Engineer: The surface our nanobody covers is a mixed one: oily and aromatic side chains sit alongside acids and arginines, contributed by strands, helices and loops. It belongs to a SnoaL-like domain-containing protein from Actinomycetes. These are the two chains we start from.

Target: MTDDLHLRLQRLEDEREIARLIASYGPSVDSANADSAANLWTQDGTYDVEGWRMDSRDDVHAMVSSQSHRDLVATGCCHFLGPCVITVTGNTAVAMCESLVLLRRGDEYVVWRATANHFELDRLDAGWKIVARTSRLLNGNPEAHGLLRAGLAGERATL

Starting nanobody: QVQLQESGGGLVQAGGSLRLSCAASGSNVIDYVVDWDRQAPGKQRELVATINVVDNTKYADSVKGRFTISRDNAKNTVYLQMNSLKPEDTAVYYCNARPDFAVPDGNRYWGQGTQVTVSS

Here is the predicted structure of the unmutated complex.
């Protein structure tokens, strides 16, 4: 096989692995599986939700383990992440998706949040992991639009 | 960003009732977990009541059965209905907004507080 074919195959495998990793977030948090959710991040990886920042894998684990989150799961929720746009550059990647959070309120499901999600990822010996996830509400906020544009371009988020 | 303004405090006799309001602007109050806290002179601030983003409520044992937290989305306001008031309920009452996970007090959005005084 030529070096060009190996690089092309690696690109496809990387994109598929990243897509699987990101798609695992919703099921992990909706089943209150704190280990599965936290393991998507590097040890010092971050998650910034509207400026409230988790600064580590352990912080993500604590969020999913919290009574607040378990109450949400028990009442009913769905963190639905849409298809990702993925740009791989060597051992790093940028991914972007839109997401919906549906909550059960009484007998109805309501859309609580619609968000732009921007991911920076590294390929490590253990596989791809999230280094930074940034989420902003799609409520007309220009920061959210900036995340979508950066993601489409394969660029790091600048807020 | 959300700005919060409390109102509805005042002087009331023991056994009376008050309704506190926490009016939000800049963002929708439904997007946040809203707590009511209180602080009496010389005491630490304590959690009184919580309403989360799916309308689950929790109360401190000292107020359970007497106080009710609620939200009116049309008015972008969270209320604390306080019934059967006791002198021990005398405090400054604060509302605050946070995400549905733990954040330090400095990372929450706070109102300026409203005084409740319950006389014997």
């Amino acid at each position: 096989m030529t070096d060009d074919l190996h690089l092309r195959l690696q690109r496809l495998e990387d994109e598929r692995e990243i897509a699987r990793l990101i798609a695992s977030y919703g099921p992990s948090v909706d089943s209150a599986n704190a280990d599965s959710a936290a393991n998507l991040w590097t040890q010092d990886g971050t998650y910034d939700v509207e400026g409230w920042r988790m600064d580590s894998r352990d912080d993500v684990h604590a969020m999913v383990s919290s009574q607040s989150h378990r109450d949400l799961v028990a009442t009913g929720c769905c963190h639905f992440l849409g298809p990702c746009v993925i740009t791989v550059t060597g051992n790093t990647a940028v991914a972007m998706c839109e997401s919906l959070v549906l909550l059960r309120r009484g007998d109805e499901y309501v859309v609580w949040r619609a968000t732009a999600n921007h991911f920076e990822l590294d390929r490590l010996d253990a596989g791809w992991k999230i280094v930074a996830r940034t989420s902003r509400l799609l409520n007309g906020n220009p920061e959210a639009h900036g995340l979508l544009r950066a993601g489409l371009a394969g660029e790091r988020a600048t807020l | 960003q959300v700005q919060l303004q409390e109102s509805g405090g005042g002087l009331v006799q023991a056994g009376g009732s008050l309704r506190l309001s926490c009016a939000a602007s800049g963002s929708n109050v439904i997007d946040y977990v809203v707590d009511w806290d209180r602080q009496a002179p010389g005491k630490q601030r304590e959690l009184v009541a919580t309403i989360n983003v799916v309308d689950n409520t929790k109360y401190a044992d000292s107020v359970k059965g007497r106080f009710t937290i609620s939200r009116d989305n049309a008015k972008n306001t969270v209320y604390l209905q306080m019934n059967s008031l006791k002198p021990e309920d005398t405090a400054v009452y604060y509302c605050n907004a946070r995400p549905d996970f733990a954040v330090p007090d400095g990372n929450r959005y706070w109102g300026q507080g409203t005084q409740v005084t319950v006389s014997s």

Analyst: One caution first: the structures and the effects on binding discussed here all come from a structure prediction model, and none was measured in a laboratory. Residues are numbered sequentially along each chain.

Engineer: Where does the starting nanobody touch the target?

Analyst: In the model, the target's Trp52 is the hub. Binder residues Tyr32 in CDR1 and Pro99, Phe101, Val103 and Tyr109 in CDR3 all lie against it, and Phe101 also reaches target Met54 and Met63. In CDR2, Val53 and Val54 cover target Leu103, while Lys58 forms a salt bridge with target Asp71. Ile30 in CDR1 rests on target Arg105.

Engineer: Take the first mutant: Ile30 to Pro, Asp55 to Asn and Pro99 to Val, in CDR1, CDR2 and CDR3. Do these edits favour or disfavour complex formation?

Analyst: Disfavoured, by prediction, so the starting design remains the best design so far. Ile30 had rested on target Arg105, Asp55 had lain near the same arginine, and Pro99 had sat against target Trp52. The model no longer places the mutant reliably. Losing Asp55's negative charge near an arginine may contribute, but the three edits can't be separated.

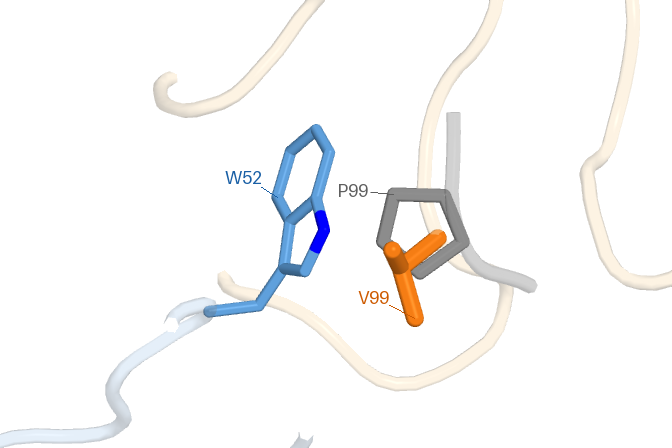
Close-up of Pro99 to Val near target Trp52, with the old side chain gray, the new one orange and the target's residue blue. In every panel, a dashed line is a polar contact in that particular model; some don't hold up in repeat predictions, and the text doesn't count them.

Engineer: Next, Val53 to Gln in CDR2 with Pro99 to Phe in CDR3. Do they weaken or strengthen binding?

Analyst: They weaken it, the model predicts, and neither is kept. Val53 had covered target Leu103 and Trp112, with its backbone hydrogen-bonded to Arg105. Pro99 had touched Trp52. No dependable placement survives. Gln is polar where Val met oily side chains, a plausible cost, though Pro99 changed too.

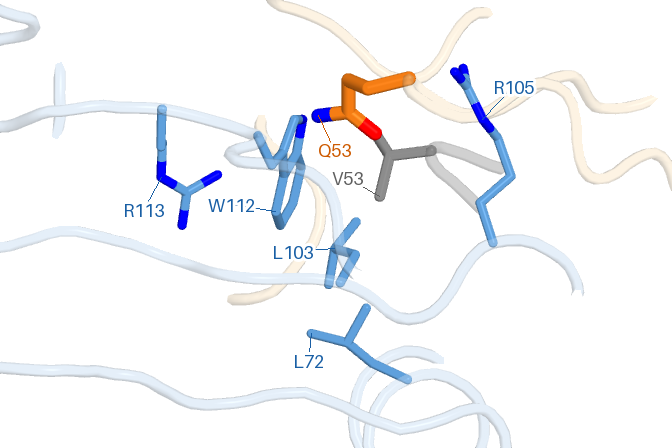
Close-up of Val53 to Gln, with target Leu72, Leu103, Arg105, Trp112 and Arg113.

Engineer: Val54 to Ile in CDR2 and Phe101 to Leu in CDR3. Up, down or flat for binding?

Analyst: Down, in the prediction; the best design so far stands. Val54 had packed against target Leu72, Thr75 and Leu103, and Phe101 against Trp52, Met54 and Met63. The mutant's interface can't be modelled with confidence. Leu is oily but lacks Phe's aromatic ring, which may matter beside a tryptophan. The part played by Ile54 is unknown.

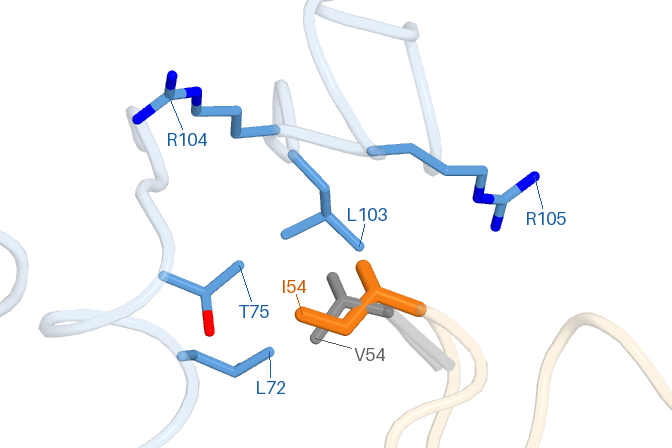
Close-up of Val54 to Ile, with target Leu72, Thr75, Leu103, Arg104 and Arg105.

Engineer: Now Lys58 to Pro in CDR2, with Phe101 to Ile and Tyr109 to Asp in CDR3. Is complex formation favoured or disfavoured?

Analyst: Disfavoured, as computed, and all three edits are dropped. Lys58 had paired its positive charge with target Asp71, and Pro cannot. Phe101 and Tyr109 had both brought aromatic rings to Trp52; Ile and Asp bring none. Any of these losses could explain why the model finds no trustworthy interface, and nothing here ranks them.

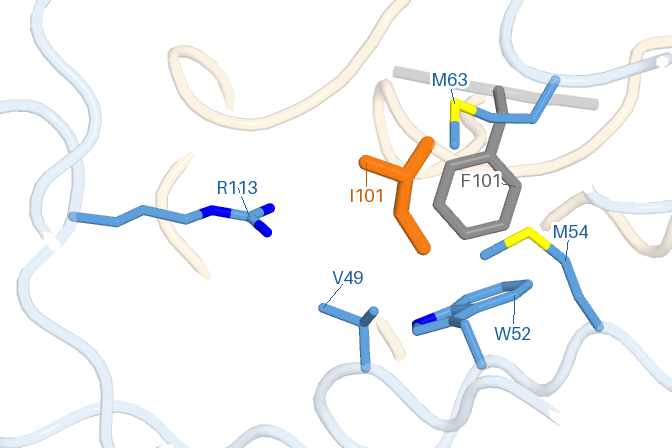
Close-up of Phe101 to Ile, with target Val49, Trp52, Met54, Met63 and Arg113.

Engineer: Asp31 to Gly in CDR1 and Phe101 to Trp in CDR3. Does this mutant weaken or strengthen binding?

Analyst: Neither; predicted binding holds about steady, and the best design so far is unchanged. This time the interface persists. Trp101 stays on target Trp52 and Met63, gives up Met54, and adds Val49 and Arg113. Asp31 had only grazed Trp112 and Arg113, and Gly31 still grazes Trp112. Binder Asn52 gains a hydrogen bond to Asp71, but Ile30 and Tyr32 lose their packing and Val53 its backbone hydrogen bond. An aromatic replacement at 101 seems tolerable here, perhaps because it keeps a ring on Trp52.

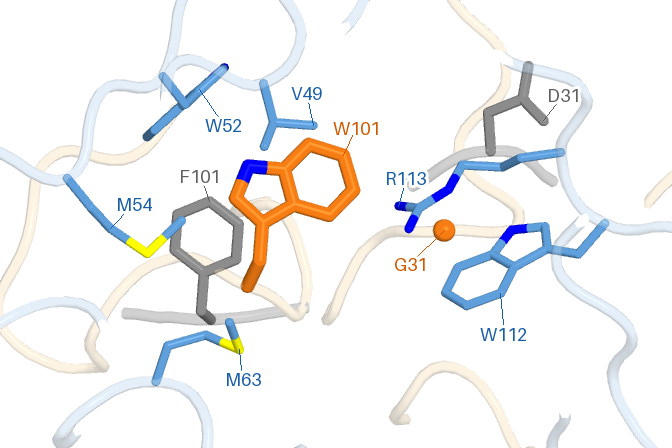
Close-up of Phe101 to Trp and Asp31 to Gly, with target Val49, Trp52, Met54, Met63, Trp112 and Arg113.

Engineer: Two neighbours in CDR3: Arg98 to Tyr and Pro99 to Glu. Up, down or flat?

Analyst: Down, by prediction, so neither edit carries forward. Arg98 had little more than brushed target Trp52, while Pro99 lay against it. The modelled complex loses its definition. Glu puts a negative charge where a nonpolar residue met an aromatic one, a likely handicap, but Arg98's change may share the blame.

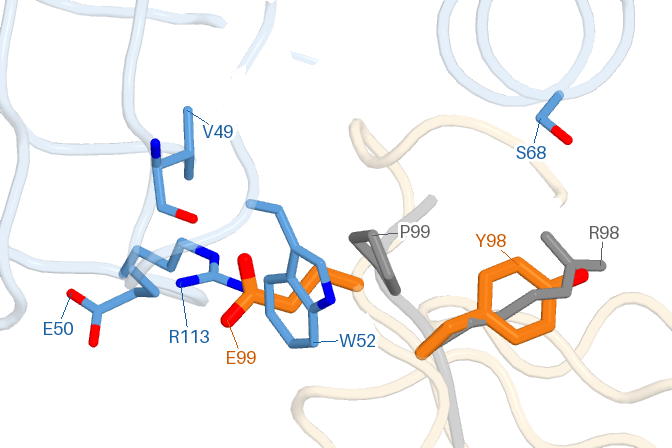
Close-up of Pro99 to Glu and Arg98 to Tyr, laid onto the earlier design's pose, with target Val49, Glu50, Trp52, Ser68 and Arg113.

Engineer: Further along CDR3, Asn107 to Leu and Tyr109 to Pro. Favoured or disfavoured?

Analyst: Disfavoured, the model says, and the best design so far stays. Both residues had met target Trp52, Asn107 through a backbone hydrogen bond and Tyr109 through packing. Neither contact can be placed confidently now. Pro109 lacks Tyr's aromatic ring, one possible reason, but this mutant doesn't say which edit did the harm.

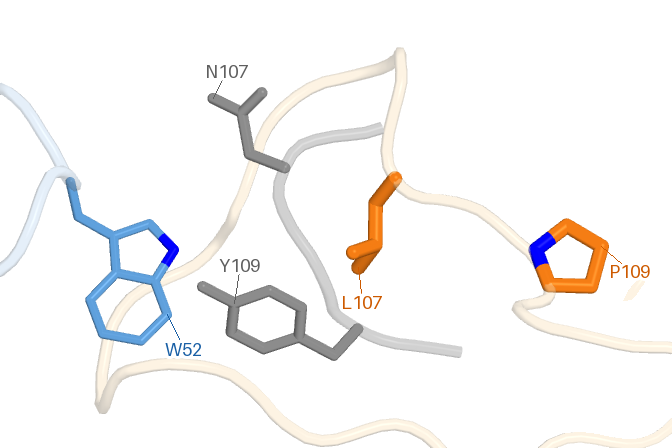
Close-up of Asn107 to Leu and Tyr109 to Pro, laid onto the earlier design's pose, with target Trp52.

Engineer: Phe101 to Leu again, now with Tyr109 to Phe. Does that weaken or strengthen binding?

Analyst: It weakens it, in the prediction, and both edits are left behind. Phe101 had covered target Trp52, Met54 and Met63, with Tyr109 also on Trp52. Again the model settles on no reliable arrangement. Tyr109 to Phe keeps the ring and removes only a hydroxyl, so suspicion leans towards Leu101, without proof.

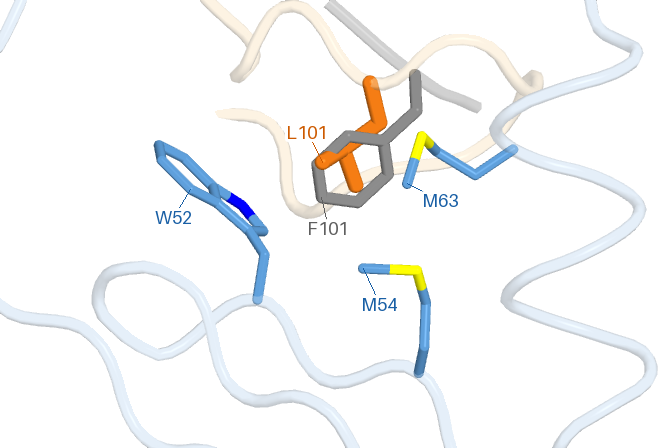
Close-up of Phe101 to Leu, laid onto the earlier design's pose, with target Trp52, Met54 and Met63.

Engineer: One edit in each CDR: Tyr32 to Val, Val53 to Thr and Pro99 to Gly. Where does binding go: up, down or flat?

Analyst: Down, as modelled; the starting design still leads. Tyr32 and Pro99 had lain on target Trp52, and Val53 on Leu103 and Trp112. All three replacements shrink the side chain or make it more polar, which could thin the oily contact. The predicted interface is lost, with no way to divide the responsibility.

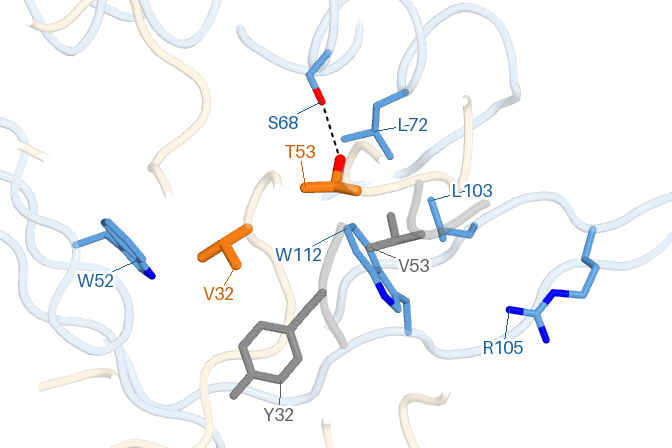
Close-up of Val53 to Thr and Tyr32 to Val, with target Trp52, Ser68, Leu72, Leu103, Arg105 and Trp112.

Engineer: Ile30 to Phe, Asn56 to Ser and Phe101 to Met, again one per CDR. Is the complex favoured or disfavoured?

Analyst: Disfavoured, by computation, and nothing is adopted. Ile30 had packed on target Arg105, Asn56 had skimmed Asp71 and Thr75, and Phe101 had held Trp52, Met54 and Met63. None of this is recovered with confidence. Met is oily but not aromatic, so the missing ring at 101 is again a candidate, alongside the other two edits.

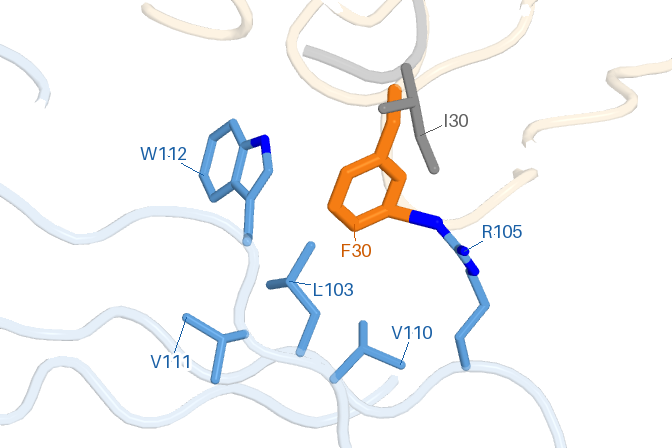
Close-up of Ile30 to Phe, with target Leu103, Arg105, Val110, Val111 and Trp112.

Engineer: Asp55 to Ile in CDR2, with Phe101 to Leu and Tyr109 to Trp in CDR3. Weaker or stronger?

Analyst: Weaker, the model predicts, so the best design so far keeps its place. Asp55 had sat lightly by target Arg105, and Ile removes that negative charge. Tyr109 to Trp preserves an aromatic ring for Trp52, while Phe101 to Leu gives one up. The mutant yields no well-defined interface, and the cause can't be pinned to one position.

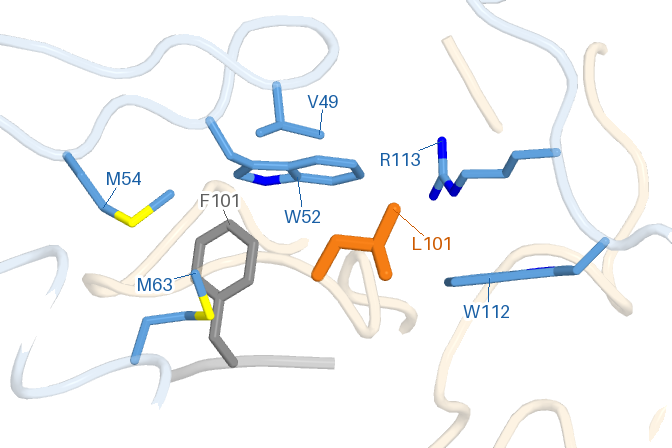
Close-up of Phe101 to Leu, laid onto the earlier design's pose, with target Val49, Trp52, Met54, Met63, Trp112 and Arg113.

Engineer: Asp31 to Tyr in CDR1 and Val103 to Phe in CDR3. Up, down or flat?

Analyst: Up, and by a large predicted margin. Both edits are carried forward in a new best design so far. Asp31 had barely met the target; Tyr31 packs on target Trp112, Arg113 and Leu137, and its side chain hydrogen-bonds to Trp112's backbone. Phe103 leaves Trp52 for Asp59 and Ala62. Binder Asn52 and Asn56 each gain a hydrogen bond to Asp71, though Ile30, Tyr32 and Asn107 lose contacts. The larger aromatic side chains probably add contact area, but their shares are unknown.

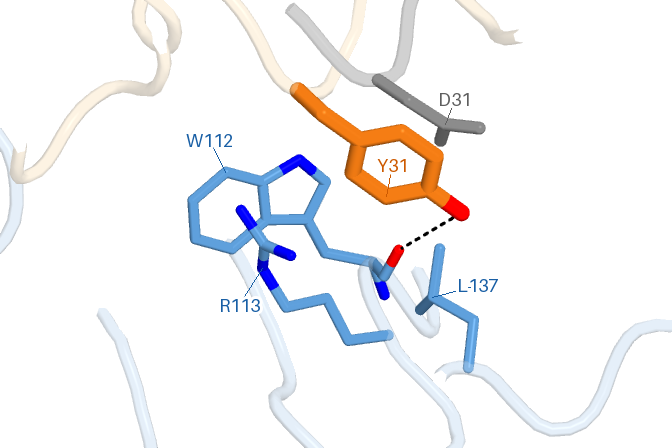
Close-up of Asp31 to Tyr, with target Trp112, Arg113 and Leu137.

Engineer: From that design, Tyr31 back to Asp, with Phe101 to Trp. Does this favour or disfavour the complex?

Analyst: Strongly disfavoured, in the prediction, and neither edit is kept. Tyr31's contacts with target Trp112, Arg113 and Leu137 are no longer modelled reliably, nor are those of residue 101 with Val49, Trp52, Met54 and Met63. Trp101 was tolerated earlier beside Gly31, so losing Tyr31's ring is a reasonable suspect. The changed background prevents a firm verdict.

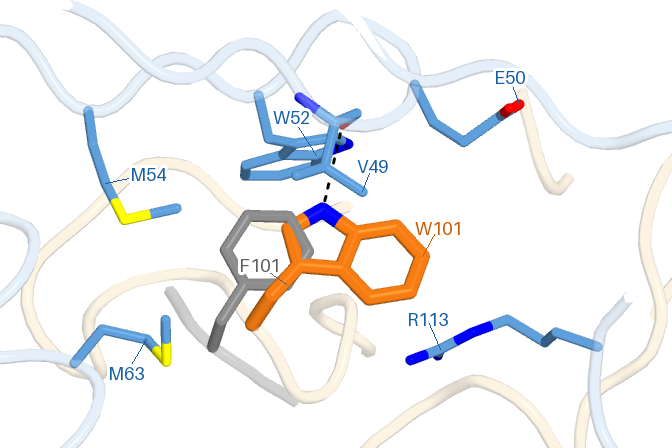
Close-up of Phe101 to Trp, with target Val49, Glu50, Trp52, Met54, Met63 and Arg113.

Engineer: Val33 to Leu in CDR1 and Asn107 to Pro in CDR3. Weaken or strengthen?

Analyst: They strengthen it, by prediction, and both join the best design so far. Yet their own contacts scarcely explain it: Pro107 packs on target Trp52 as Asn107 did, and Leu33 has no lasting contact where Val33 only skimmed Ser68. Elsewhere, Phe101 adds Glu50 and Arg113. Asp100 gives up its salt bridge with Arg113 and swaps a backbone hydrogen bond to Ser68 for another hydrogen bond to it. Asn56 loses its bond to Asp71. The source of the gain stays open.

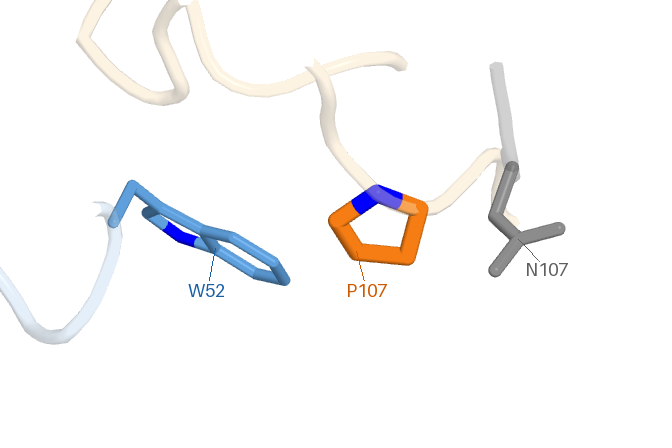
Close-up of Asn107 to Pro, the old binder laid onto the new pose, with target Trp52.

Engineer: Adjacent CDR3 edits: Asp100 to Thr and Phe101 to Gln. Is binding up, down or flat?

Analyst: Far down, as computed; both are discarded. Thr100 stays on target Trp112 but loses the hydrogen bond to Ser68. Phe101 had packed on Val49, Glu50, Trp52 and Arg113, whereas Gln101 merely grazes Val49, Met54 and Met63. Swapping an aromatic side chain for a polar one probably costs oily contact. Tyr32 regains Trp52, evidently not enough to compensate.

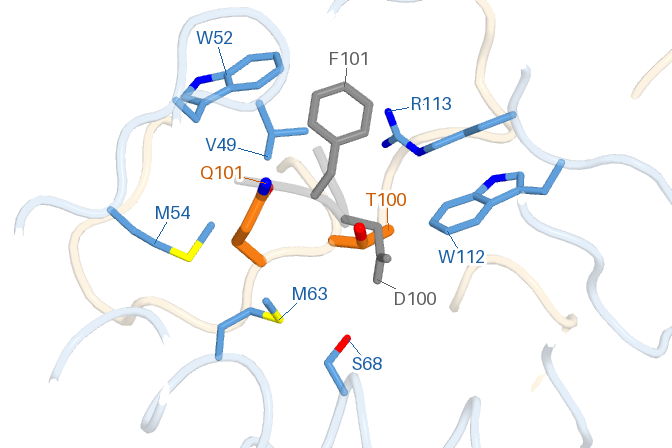
Close-up of Phe101 to Gln and Asp100 to Thr, the old binder laid onto the new pose, with target Val49, Trp52, Met54, Met63, Ser68, Trp112 and Arg113.

Engineer: Tyr31 to Asp, Val53 to Ile and Phe103 to Val, across the three CDRs. Favoured or disfavoured?

Analyst: Strongly disfavoured, the model predicts, and the best design so far holds. Asp31 keeps a hydrogen bond to target Trp112 but loses Tyr31's packing there and on Arg113 and Leu137. Val103 touches only Asp59, where Phe103 had covered Met54, Ala62 and Met63. Ile53 gains Leu72 and Leu103 but loses the backbone hydrogen bond to Arg105. Losing two aromatic rings is the likeliest cost, though the edits remain unseparated.

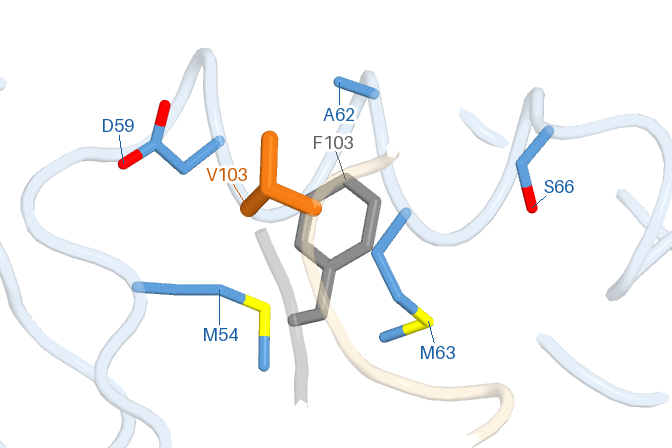
Close-up of Phe103 to Val, with target Met54, Asp59, Ala62, Met63 and Ser66.

Engineer: Val54 to Ala in CDR2, with Pro99 to Ser and Asp100 to Ala in CDR3. Does this mutant weaken or strengthen binding?

Analyst: It strengthens it, in the prediction, so all three edits are carried forward. Ala54 keeps only target Leu103, having lost Asp71, Leu72 and Thr75. Ser99 touches Trp52, where Pro99 had no steady contact, and Ala100 stays on Trp112 without the hydrogen bond to Ser68. Nearby, Val53 gains Leu72 and Leu103, and Asn56 gains Thr75. Perhaps the smaller Ala54 makes room for these neighbours. Some contacts of Ile30, Tyr31 and Asn52 disappear, so the contact list alone doesn't settle why.

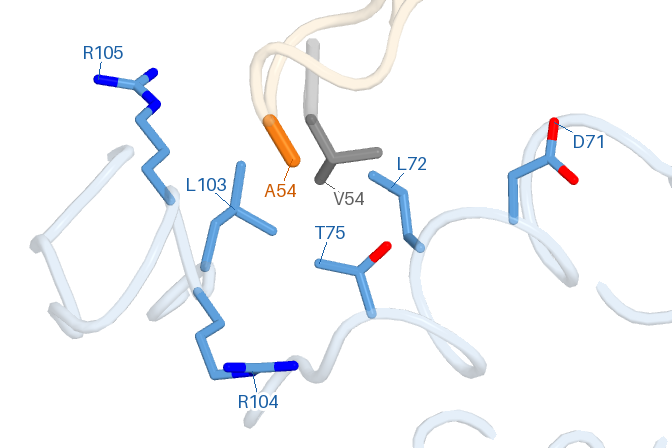
Close-up of Val54 to Ala, with target Asp71, Leu72, Thr75, Leu103, Arg104 and Arg105.

Engineer: Asn28 to His in CDR1 and Asn52 to Asp in CDR2. Up, down or flat?

Analyst: Flat, by prediction, and neither is adopted. Residue 28 has no steady target contact before or after. Asp52 sits near target Asp71, where like charges should repel, and Asn56 loses its packing on Thr75. Those changes look unhelpful, yet the contacts don't explain why the prediction stays level.

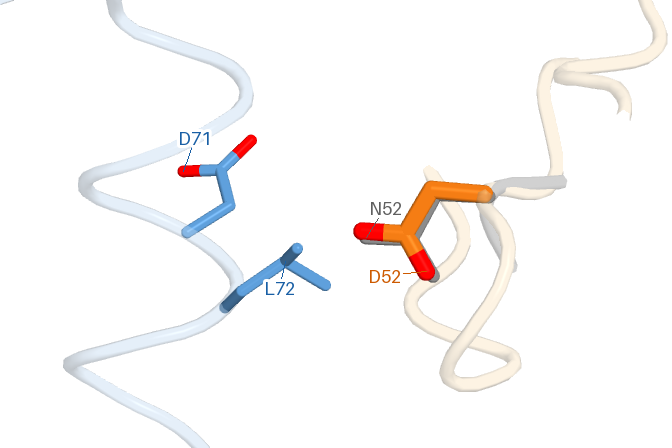
Close-up of Asn52 to Asp, with target Asp71 and Leu72.

Engineer: Which design finishes as the overall best?

Analyst: The one that entered that last comparison. It carries Asp31 to Tyr, Val33 to Leu, Val54 to Ala, Pro99 to Ser, Asp100 to Ala, Val103 to Phe and Asn107 to Pro, and is predicted to bind far better than the start, with a confidently modelled interface.

Final nanobody: QVQLQESGGGLVQAGGSLRLSCAASGSNVIYYLVDWDRQAPGKQRELVATINVADNTKYADSVKGRFTISRDNAKNTVYLQMNSLKPEDTAVYYCNARSAFAFPDGPRYWGQGTQVTVSS

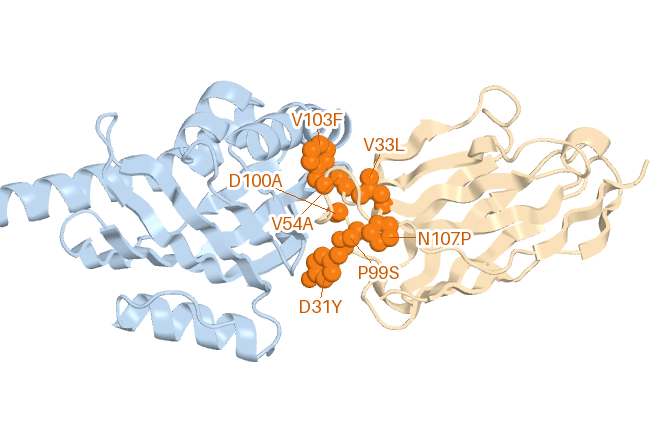
The whole final complex, with the target pale blue, the binder pale orange and the side chains that differ from the start shown as orange spheres.

Engineer: What does this target want from a binder?

Analyst: The predictions favour aromatic side chains at three binder positions. Phe101 is the centrepiece, spanning target Val49, Glu50, Trp52, Trp112, Arg113 and Leu137; Leu, Ile, Met and Gln there all accompanied losses, and Trp gave mixed results. Tyr31 suits Trp112 and Leu137, and Phe103 suits Ala62 and Met63, though the two arrived together.

Engineer: And around them?

Analyst: Keep Val53 against Leu72, Leu103 and Trp112; Gln, Thr and Ile all appeared in weaker mutants. Small residues at 54, 99 and 100 and Pro at 107 are favoured in the later designs, but only as bundles, and Pro99 to Gly failed in an earlier one. Avoid stripping the ring from 101, and be wary of placing acids at 31, 99 or 109. Asp52 beside Asp71 brought no predicted benefit. Because every mutant combined edits, these are leanings to test one change at a time.